Client: The target is a DUF1033 domain-containing protein: MYEIVIITADYEGWWLFDEWREDVTLSHTFDNYETMKLKYDQIYKSLEDKYPSIKRGKYNIPAFFSCCEIEYCDDCDDDMQIYHSLVVLKDKKVIEIN

The starting antibody Fv, numbered sequentially along each chain, is: VH: EVQLVESGGGLVQPGKSLKLSCEASGFTFDSYDMHWVRQAPGRGLESVAYISDDGDSPKYADAVKGRFTVSRDNAKNLLFLQMNILKSEDTAMYYCARSDGFFDYWGQGTMVTVSS VL: DIQMTQSPSSLPASLGDRVTINCQASQDIYGNINWYQQKPGKAPKLLIYYGFLLSDGVPSRFSGSGSGRDSSFTISSLESEDIGSYYCQQTRKGIPTFGPGTKLEIK

Modelled complex:
Amino acid sequence: MYEIVIITADYEGWWLFDEWREDVTLSHTFDNYETMKLKYDQIYKSLEDKYPSIKRGKYNIPAFFSCCEIEYCDDCDDDMQIYHSLVVLKDKKVIEIN
Amino acid sequence: EVQLVESGGGLVQPGKSLKLSCEASGFTFDSYDMHWVRQAPGRGLESVAYISDDGDSPKYADAVKGRFTVSRDNAKNLLFLQMNILKSEDTAMYYCARSDGFFDYWGQGTMVTVSS
Amino acid sequence: DIQMTQSPSSLPASLGDRVTINCQASQDIYGNINWYQQKPGKAPKLLIYYGFLLSDGVPSRFSGSGSGRDSSFTISSLESEDIGSYYCQQTRKGIPTFGPGTKLEIK
């Protein structure tokens, strides 16, 4: 089973902090790689068209962002950049997509 | 092709019970969270109940807590809603829907009417 | 439970108009709003998910945007087949909740 996930948080999604699943804002499940990859490419393109900036980290995970999308962090007493990170799982484990 | 088919609706008196079923086909049922959503005649959509893919994490709208129980049988591709102590305000079309954070497939609904 | 508000509740419009429907959550949902269209007697149909992604087969005249608590849904040029009711939905926190709906009608 393949799963496309978007993590929306004040951190880049490749960090995969212990509670990262609480920051998941989209989860899309597929039976096979080919169907998943087609949807991944569509979502990737849509995110690329919407957000002017992209960073990459572990597992080749892209984190999309706009400098205008900022949220106040009470714990940090500061404004934090919001990232939309596109992650793929196979059988509940993060995998790299090329 | 993905299909969801609800059944078990009907006319029932207040205070009575009814059990709805939803039969799923065309997808890996045990990989999806499942939802019951209702719509009273002429009214908007209202979430009723949710159950995680493994069946361990049910959640309920405040209006039905303590009266309704959602369950699933992943071996038979069935979702259930046990509705107890029915009230006139429970009168609605009841839909099942599968979820990936959005409801891309819905059944056609089964009508529940609670009337004296 | 997250409360969802939606405006307007009723929207008379002419063919070819640009139509905008607004939705607001009681808490931050990071723009994770879904939009559904419902025709009388039919199950709802998903149009937009994750705030701006088009569901398969949905025409490009439909669009969504939003951030934080606020979202909007736009039809760039209204067609007769677009008549129906529209619902926003959050699925980020707790049990999913829907907005009260907007009935889109031809003037």

Consultant: Every structure here is a computed model of target and binder together, and every binding outcome is a prediction drawn from those models.

Client: Light-chain R92 rests against target T25. Does R92E favour or disfavour binding?

Consultant: It strongly disfavours predicted binding, so the starting design remains the parent sequence. The variant has no reliable pose, perhaps because glutamate repels nearby target E22 and D23.

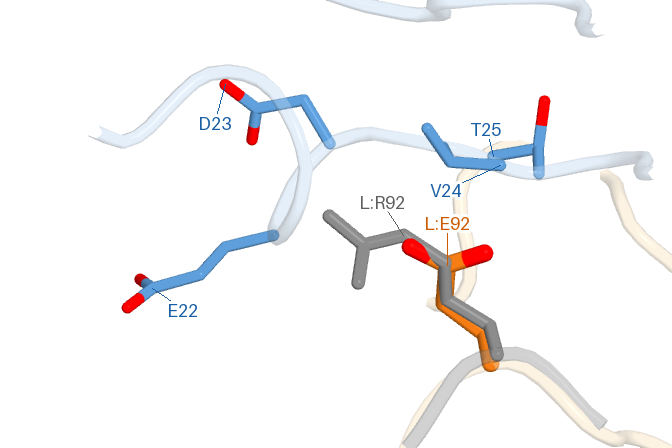
Light-chain R92E overlaid on the parent pose near target E22, D23 and T25, with the old side chain gray, the new one orange and target residues blue. In every panel, a dashed line is a polar contact in that particular model; the text goes by what most predictions agree on, which may be fewer bonds.

Client: Light-chain N32 hydrogen-bonds to the backbone of target T25. Is N32D harmful or helpful?

Consultant: Harmful, the prediction suggests. The docking becomes uncertain, and I suspect a negative charge sits poorly against that backbone.

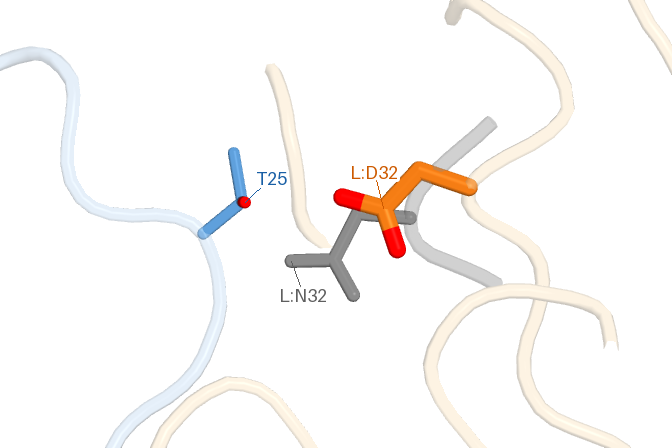
Light-chain N32D beside target T25.

Client: With light-chain N32M replacing that same hydrogen-bonding residue, does the antibody bind more or less avidly?

Consultant: Apparently neither; predicted binding looks unchanged. Methionine lies against target T8 and T25, while some heavy-chain contacts with target H28 and T29 disappear. Packing may compensate for the missing bond.

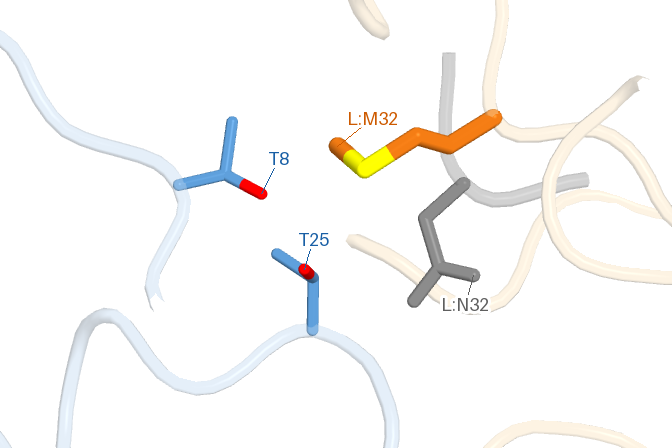
Light-chain N32M with target T8 and T25.

Client: Does light-chain N32Q, a longer amide beside target T25, favour binding?

Consultant: It makes little predicted difference. Glutamine hydrogen-bonds to target T8 and H84, but heavy-chain D100 loses its bonds to target T29, so gains and losses may cancel.

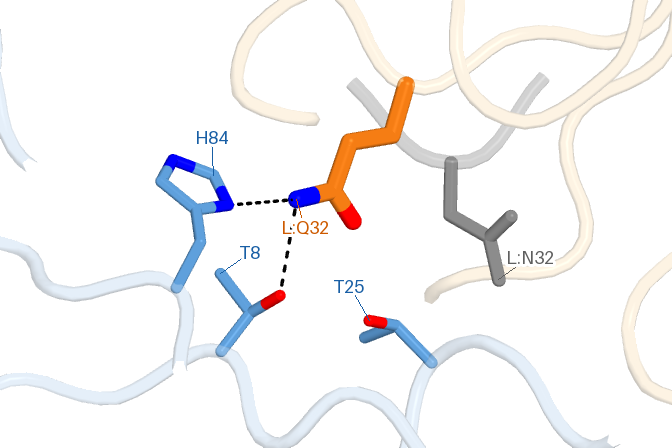
Light-chain N32Q with target T8, T25 and H84.

Client: Is heavy-chain T28V with light-chain D28I/F52Y harmful or helpful? The threonine touches target M1, the aspartate has no steady partner, and the phenylalanine meets target S46, L47 and K50.

Consultant: Neither, by prediction, so the parent sequence stays. Valine still touches target M1, isoleucine finds no lasting contact, and tyrosine retains target S46 and K50. The packing is probably too similar to matter.

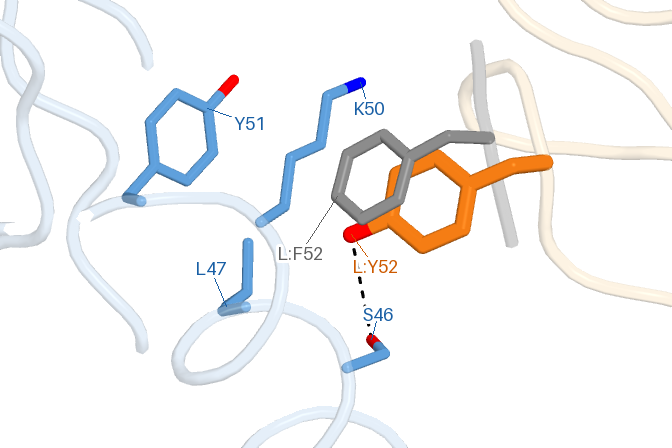
Light-chain F52Y near target S46, L47, K50 and Y51.

Client: What about avidity after heavy-chain T28I with light-chain Y30F/R92E? The threonine meets target M1, the arginine target T25, and the tyrosine touches target T8 and hydrogen-bonds to target E71.

Consultant: The antibody is expected to bind far less avidly, and no dependable pose emerges. Light-chain R92E is damaging enough alone to account for this.

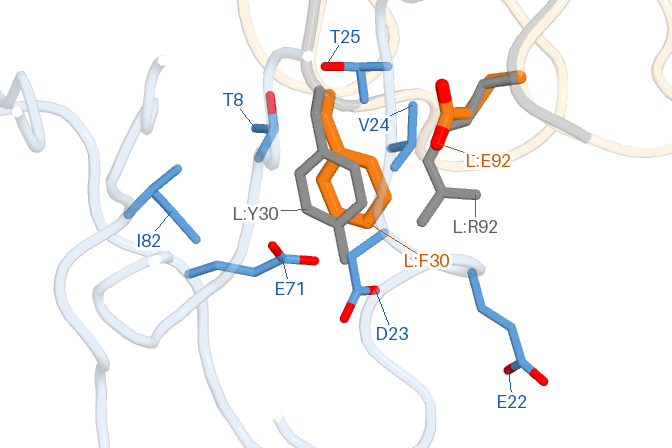
Light-chain Y30F/R92E overlaid on the parent pose near target T8, T25 and E71.

Client: Does heavy-chain Y32E/D100R with light-chain N32R/F52R favour or disfavour binding? Both heavy-chain residues contact target T29, with D100 also gripping target S27 and H28; the light-chain pair meets target T25 and the S46–K50 helical stretch.

Consultant: It heavily disfavours modelled binding. Without a trustworthy pose I cannot single out a cause, though so many charge changes plausibly disrupt both packing and hydrogen bonds.

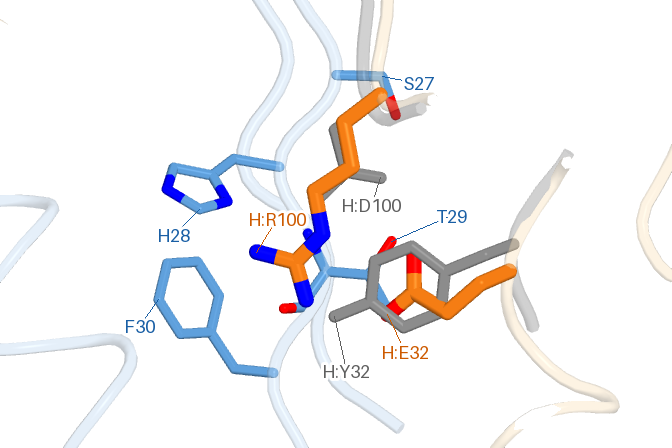
Heavy-chain Y32E/D100R overlaid on the parent pose along target S27 to F30.

Client: Is heavy-chain D53S with light-chain N32D/Y49I harmful or helpful? The original residues respectively form a salt bridge with target K92, bond to target T25 and touch target L26.

Consultant: Very harmful, in the prediction, with no settled placement. Light-chain N32D is already unfavourable alone, and the other edits may deepen the loss.

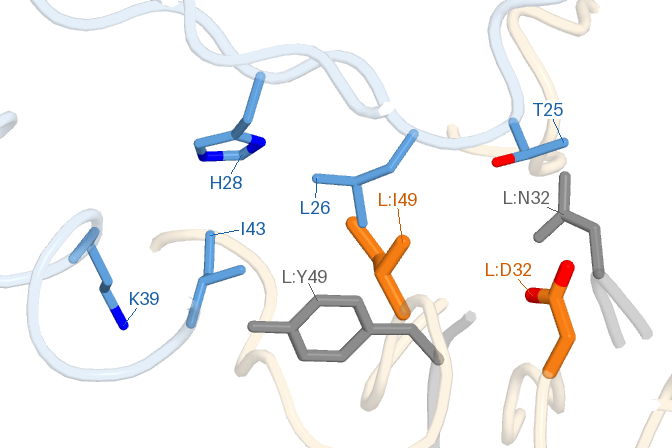
Light-chain N32D/Y49I near target T25, L26 and H28.

Client: Heavy-chain F102, in CDR-H3, leans on target L26 and H28. After F102D, is binding more or less avid?

Consultant: Far more avid, the models suggest, and this becomes the parent sequence. Aspartate only grazes target H28, but heavy-chain G101 gains a backbone-to-backbone hydrogen bond with target S27, and light-chain Y30 bonds to the backbone of target I70. Removing the bulky ring may let the loop settle better against the target strand, despite some lost packing elsewhere.

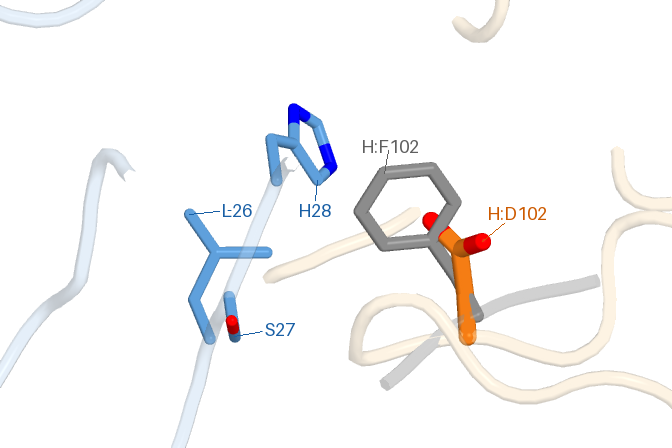
Heavy-chain F102D beside target L26, S27 and H28.

Client: Does heavy-chain S31N/Y32F/G101S with light-chain Y30K favour or disfavour binding? In order, the old residues brush target M1, touch target T29, bond to target S27, and contact target E69, I70, E71 and I82.

Consultant: It favours predicted binding, and all four edits enter the parent sequence. Asparagine nestles against target M1, phenylalanine keeps target T29, and serine adds contact with target L26 and another bond to the target S27 backbone. Lysine forms a salt bridge with target E71, while heavy-chain D53 loses its bridge to target K92. Heavy-chain T28 also gains bonds to target D31. Charge pairing and a closer strand fit may both contribute, but no edit is isolated.

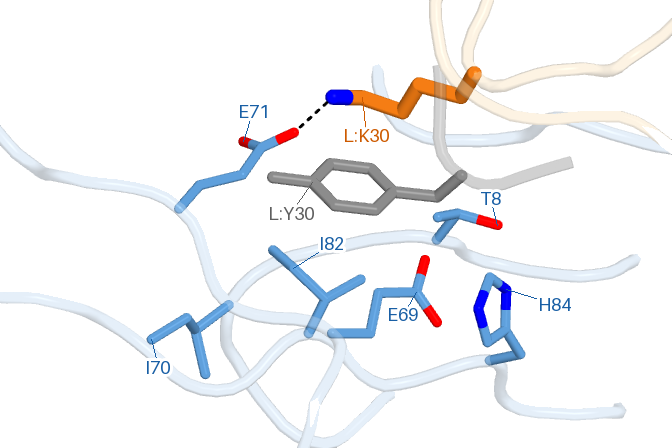
Light-chain Y30K near target E69, I70, E71 and I82.

Client: Is heavy-chain D100R with light-chain N32K/Y49D harmful or helpful? The aspartate bonds to target T29, the asparagine to target T25, and the tyrosine covers target L26 and H28.

Consultant: Severely harmful, as computed, leaving no credible pose. Reversing the aspartate's charge and placing an acid against leucine are both plausible causes.

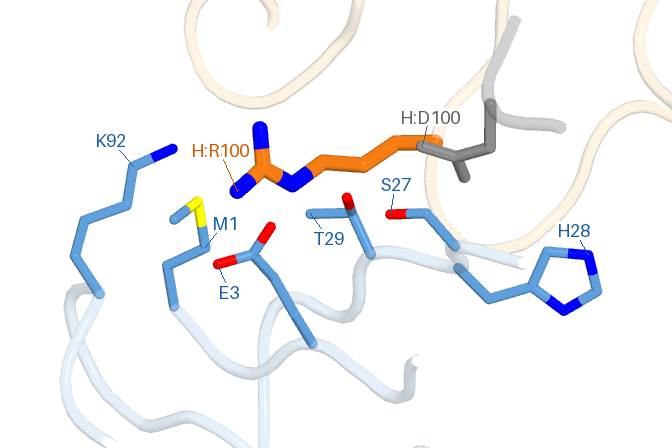
Heavy-chain D100R overlaid on the parent pose near target S27, H28 and T29.

Client: Is binding more or less avid after heavy-chain N31M/D100S with light-chain Y50L/F52D? The heavy-chain pair contacts target M1 and S27 to T29. Light-chain Y50 touches target I6 and L26 and bonds to target T8 and T25; light-chain F52 meets target S46 and K50.

Consultant: Much less avid, by prediction. The placement is unreliable, possibly because two aromatic surfaces and the aspartate go at once.

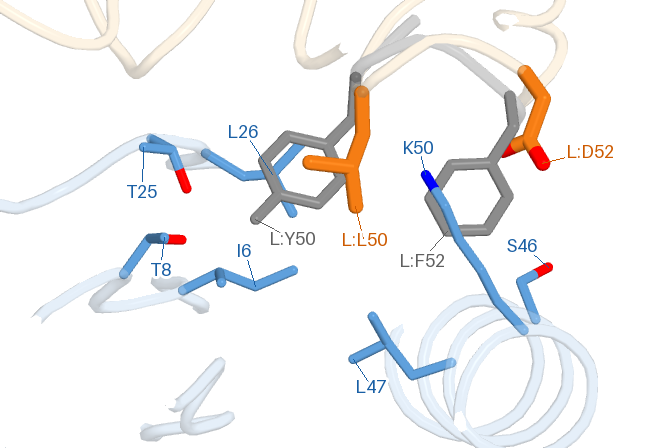
Light-chain Y50L/F52D near target I6, T25, L26, S46 and K50.

Client: Does heavy-chain F32I/D100K with light-chain K30E/L53F favour or disfavour binding? Both heavy-chain residues contact target T29, the lysine pairs with target E71, and the leucine touches target I43.

Consultant: It sharply disfavours predicted binding. The new phenylalanine spreads across target I6, L26, I43, S46 and L47, but heavy-chain K100 lacks the bonds to target T29, and light-chain E30 faces the like charge of target E71. Those costs probably outweigh any benefit from packing.

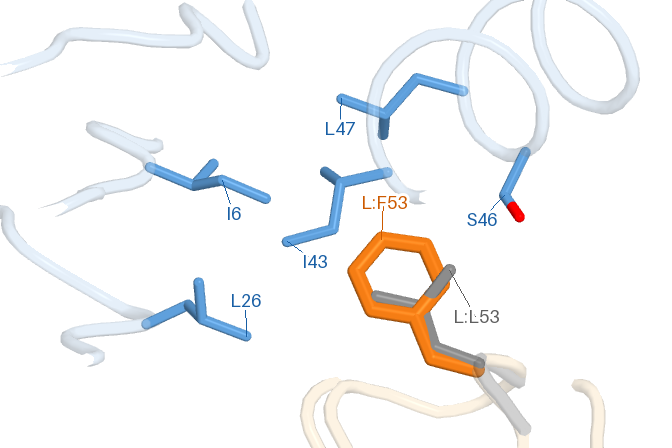
Light-chain L53F among target I6, L26, I43, S46 and L47.

Client: Light-chain N32 still bonds to the target T25 backbone. Is N32M harmful or helpful in this parent sequence?

Consultant: Neither, the models suggest, and it is not adopted here. Methionine again lies against target T25, so the hydrogen bond seems replaceable.

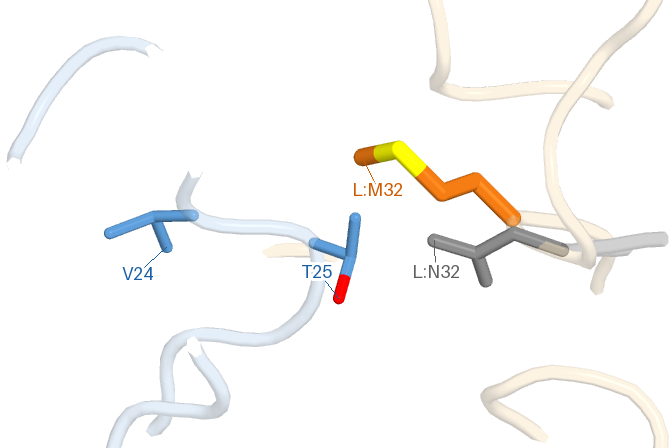
Light-chain N32M beside target V24 and T25.

Client: Heavy-chain F27 makes glancing contact with target D31. After F27G, does the antibody bind more or less avidly?

Consultant: Far less avidly, according to the prediction. The contacts hardly change and do not explain it. The ring may support the shape of CDR-H1, which glycine would loosen.

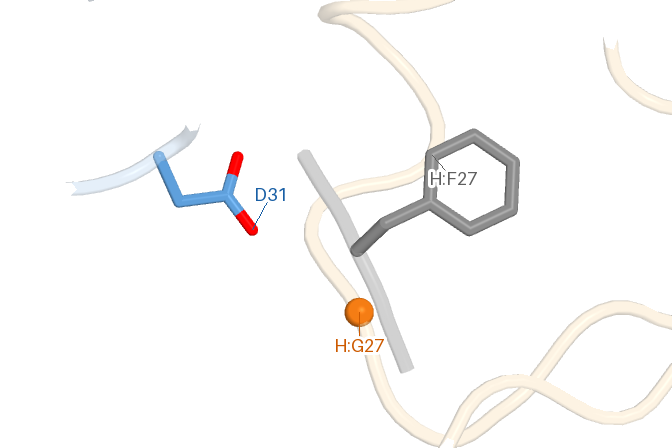
Heavy-chain F27G near target D31.

Client: Does heavy-chain F27A/T28K with light-chain Y50S favour or disfavour binding? The phenylalanine skims target D31, the threonine bonds to it, and the tyrosine engages target I6, T8, T25 and L26.

Consultant: It greatly disfavours computed binding, and the docking is unresolved. Lost loop support could again contribute, as could losing the tyrosine's broad contacts.

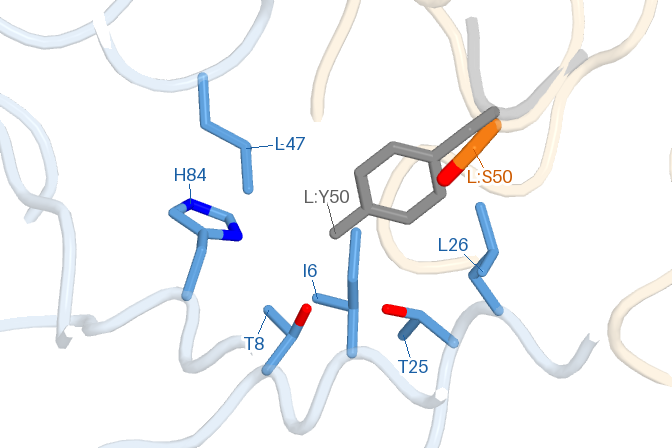
Light-chain Y50S with target I6, T8, T25 and L26.

Client: Is light-chain G31N/N32M/I33L harmful or helpful? Of these, only N32 has a steady contact, with the target T25 backbone.

Consultant: Helpful, the prediction indicates, and this becomes the parent sequence. The new asparagine hydrogen-bonds to target Y51, methionine rests on target T25, and leucine has no regular target partner. Since N32M alone is neutral, the new bond is an appealing explanation, but the leucine or the combination could also reshape CDR-L1.

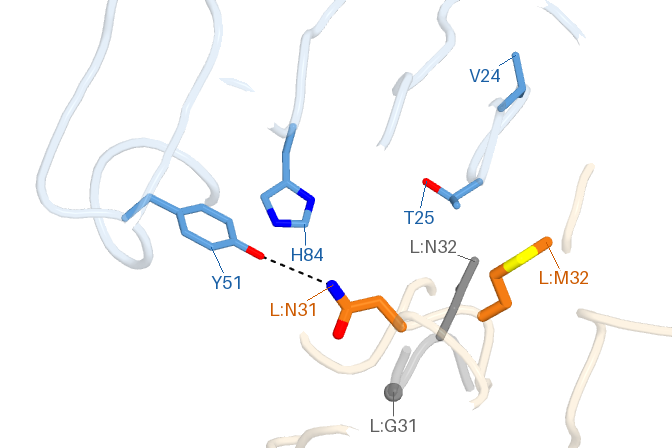
Light-chain G31N/N32M near target T25 and Y51.

Client: Is binding more or less avid after heavy-chain D100T/S101W/D102Q? These residues hydrogen-bond to target T29, S27 and H28, respectively.

Consultant: Less avid, as modelled, so the parent sequence stays. Tryptophan stretches over target V24 to S27 and glutamine bonds to the target S27 backbone, but threonine holds no steady contact. The added packing may not repay the lost bonds to target T29.

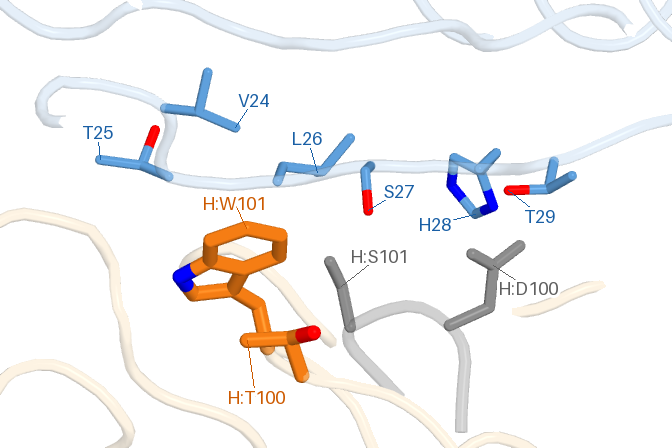
Heavy-chain D100T/S101W along target V24 to T29.

Client: Which design is best overall?

Consultant: The one carrying heavy-chain S31N/Y32F/G101S/F102D and light-chain Y30K/G31N/N32M/I33L. It has a confidently modelled interface and is predicted to bind far better than the start: VH: EVQLVESGGGLVQPGKSLKLSCEASGFTFDNFDMHWVRQAPGRGLESVAYISDDGDSPKYADAVKGRFTVSRDNAKNLLFLQMNILKSEDTAMYYCARSDSDFDYWGQGTMVTVSS VL: DIQMTQSPSSLPASLGDRVTINCQASQDIKNMLNWYQQKPGKAPKLLIYYGFLLSDGVPSRFSGSGSGRDSSFTISSLESEDIGSYYCQQTRKGIPTFGPGTKLEIK

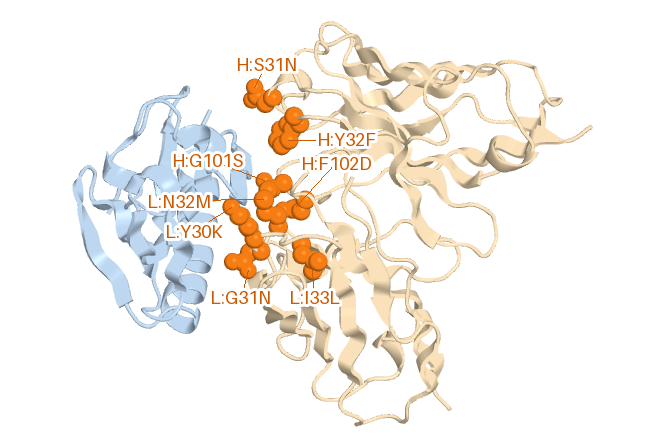
The whole final complex, with the target pale blue, the binder pale orange and side chains that differ from the start as orange spheres.

Client: What does this target want from a binder?

Consultant: The predictions favour small polar side chains along target S27 to T29: heavy-chain D100, S101 and D102. Replacing phenylalanine with aspartate at 102 is the only isolated gain. Every variant replacing D100 fares worse, though always alongside other edits.

They also favour keeping aromatics at light-chain Y49 and Y50 over target L26, at light-chain 52 against the target helix, and at heavy-chain 32 against target T29. Light-chain K30 and N31 appear to suit target E71 and Y51, although both come from combined edits and the lysine's salt bridge is not evident in the final model. Light-chain 32 accepts uncharged asparagine, glutamine or methionine.

The models argue against acids at light-chain 32 and 92, and probably 30, and against stripping the ring from heavy-chain F27, however little it touches the target.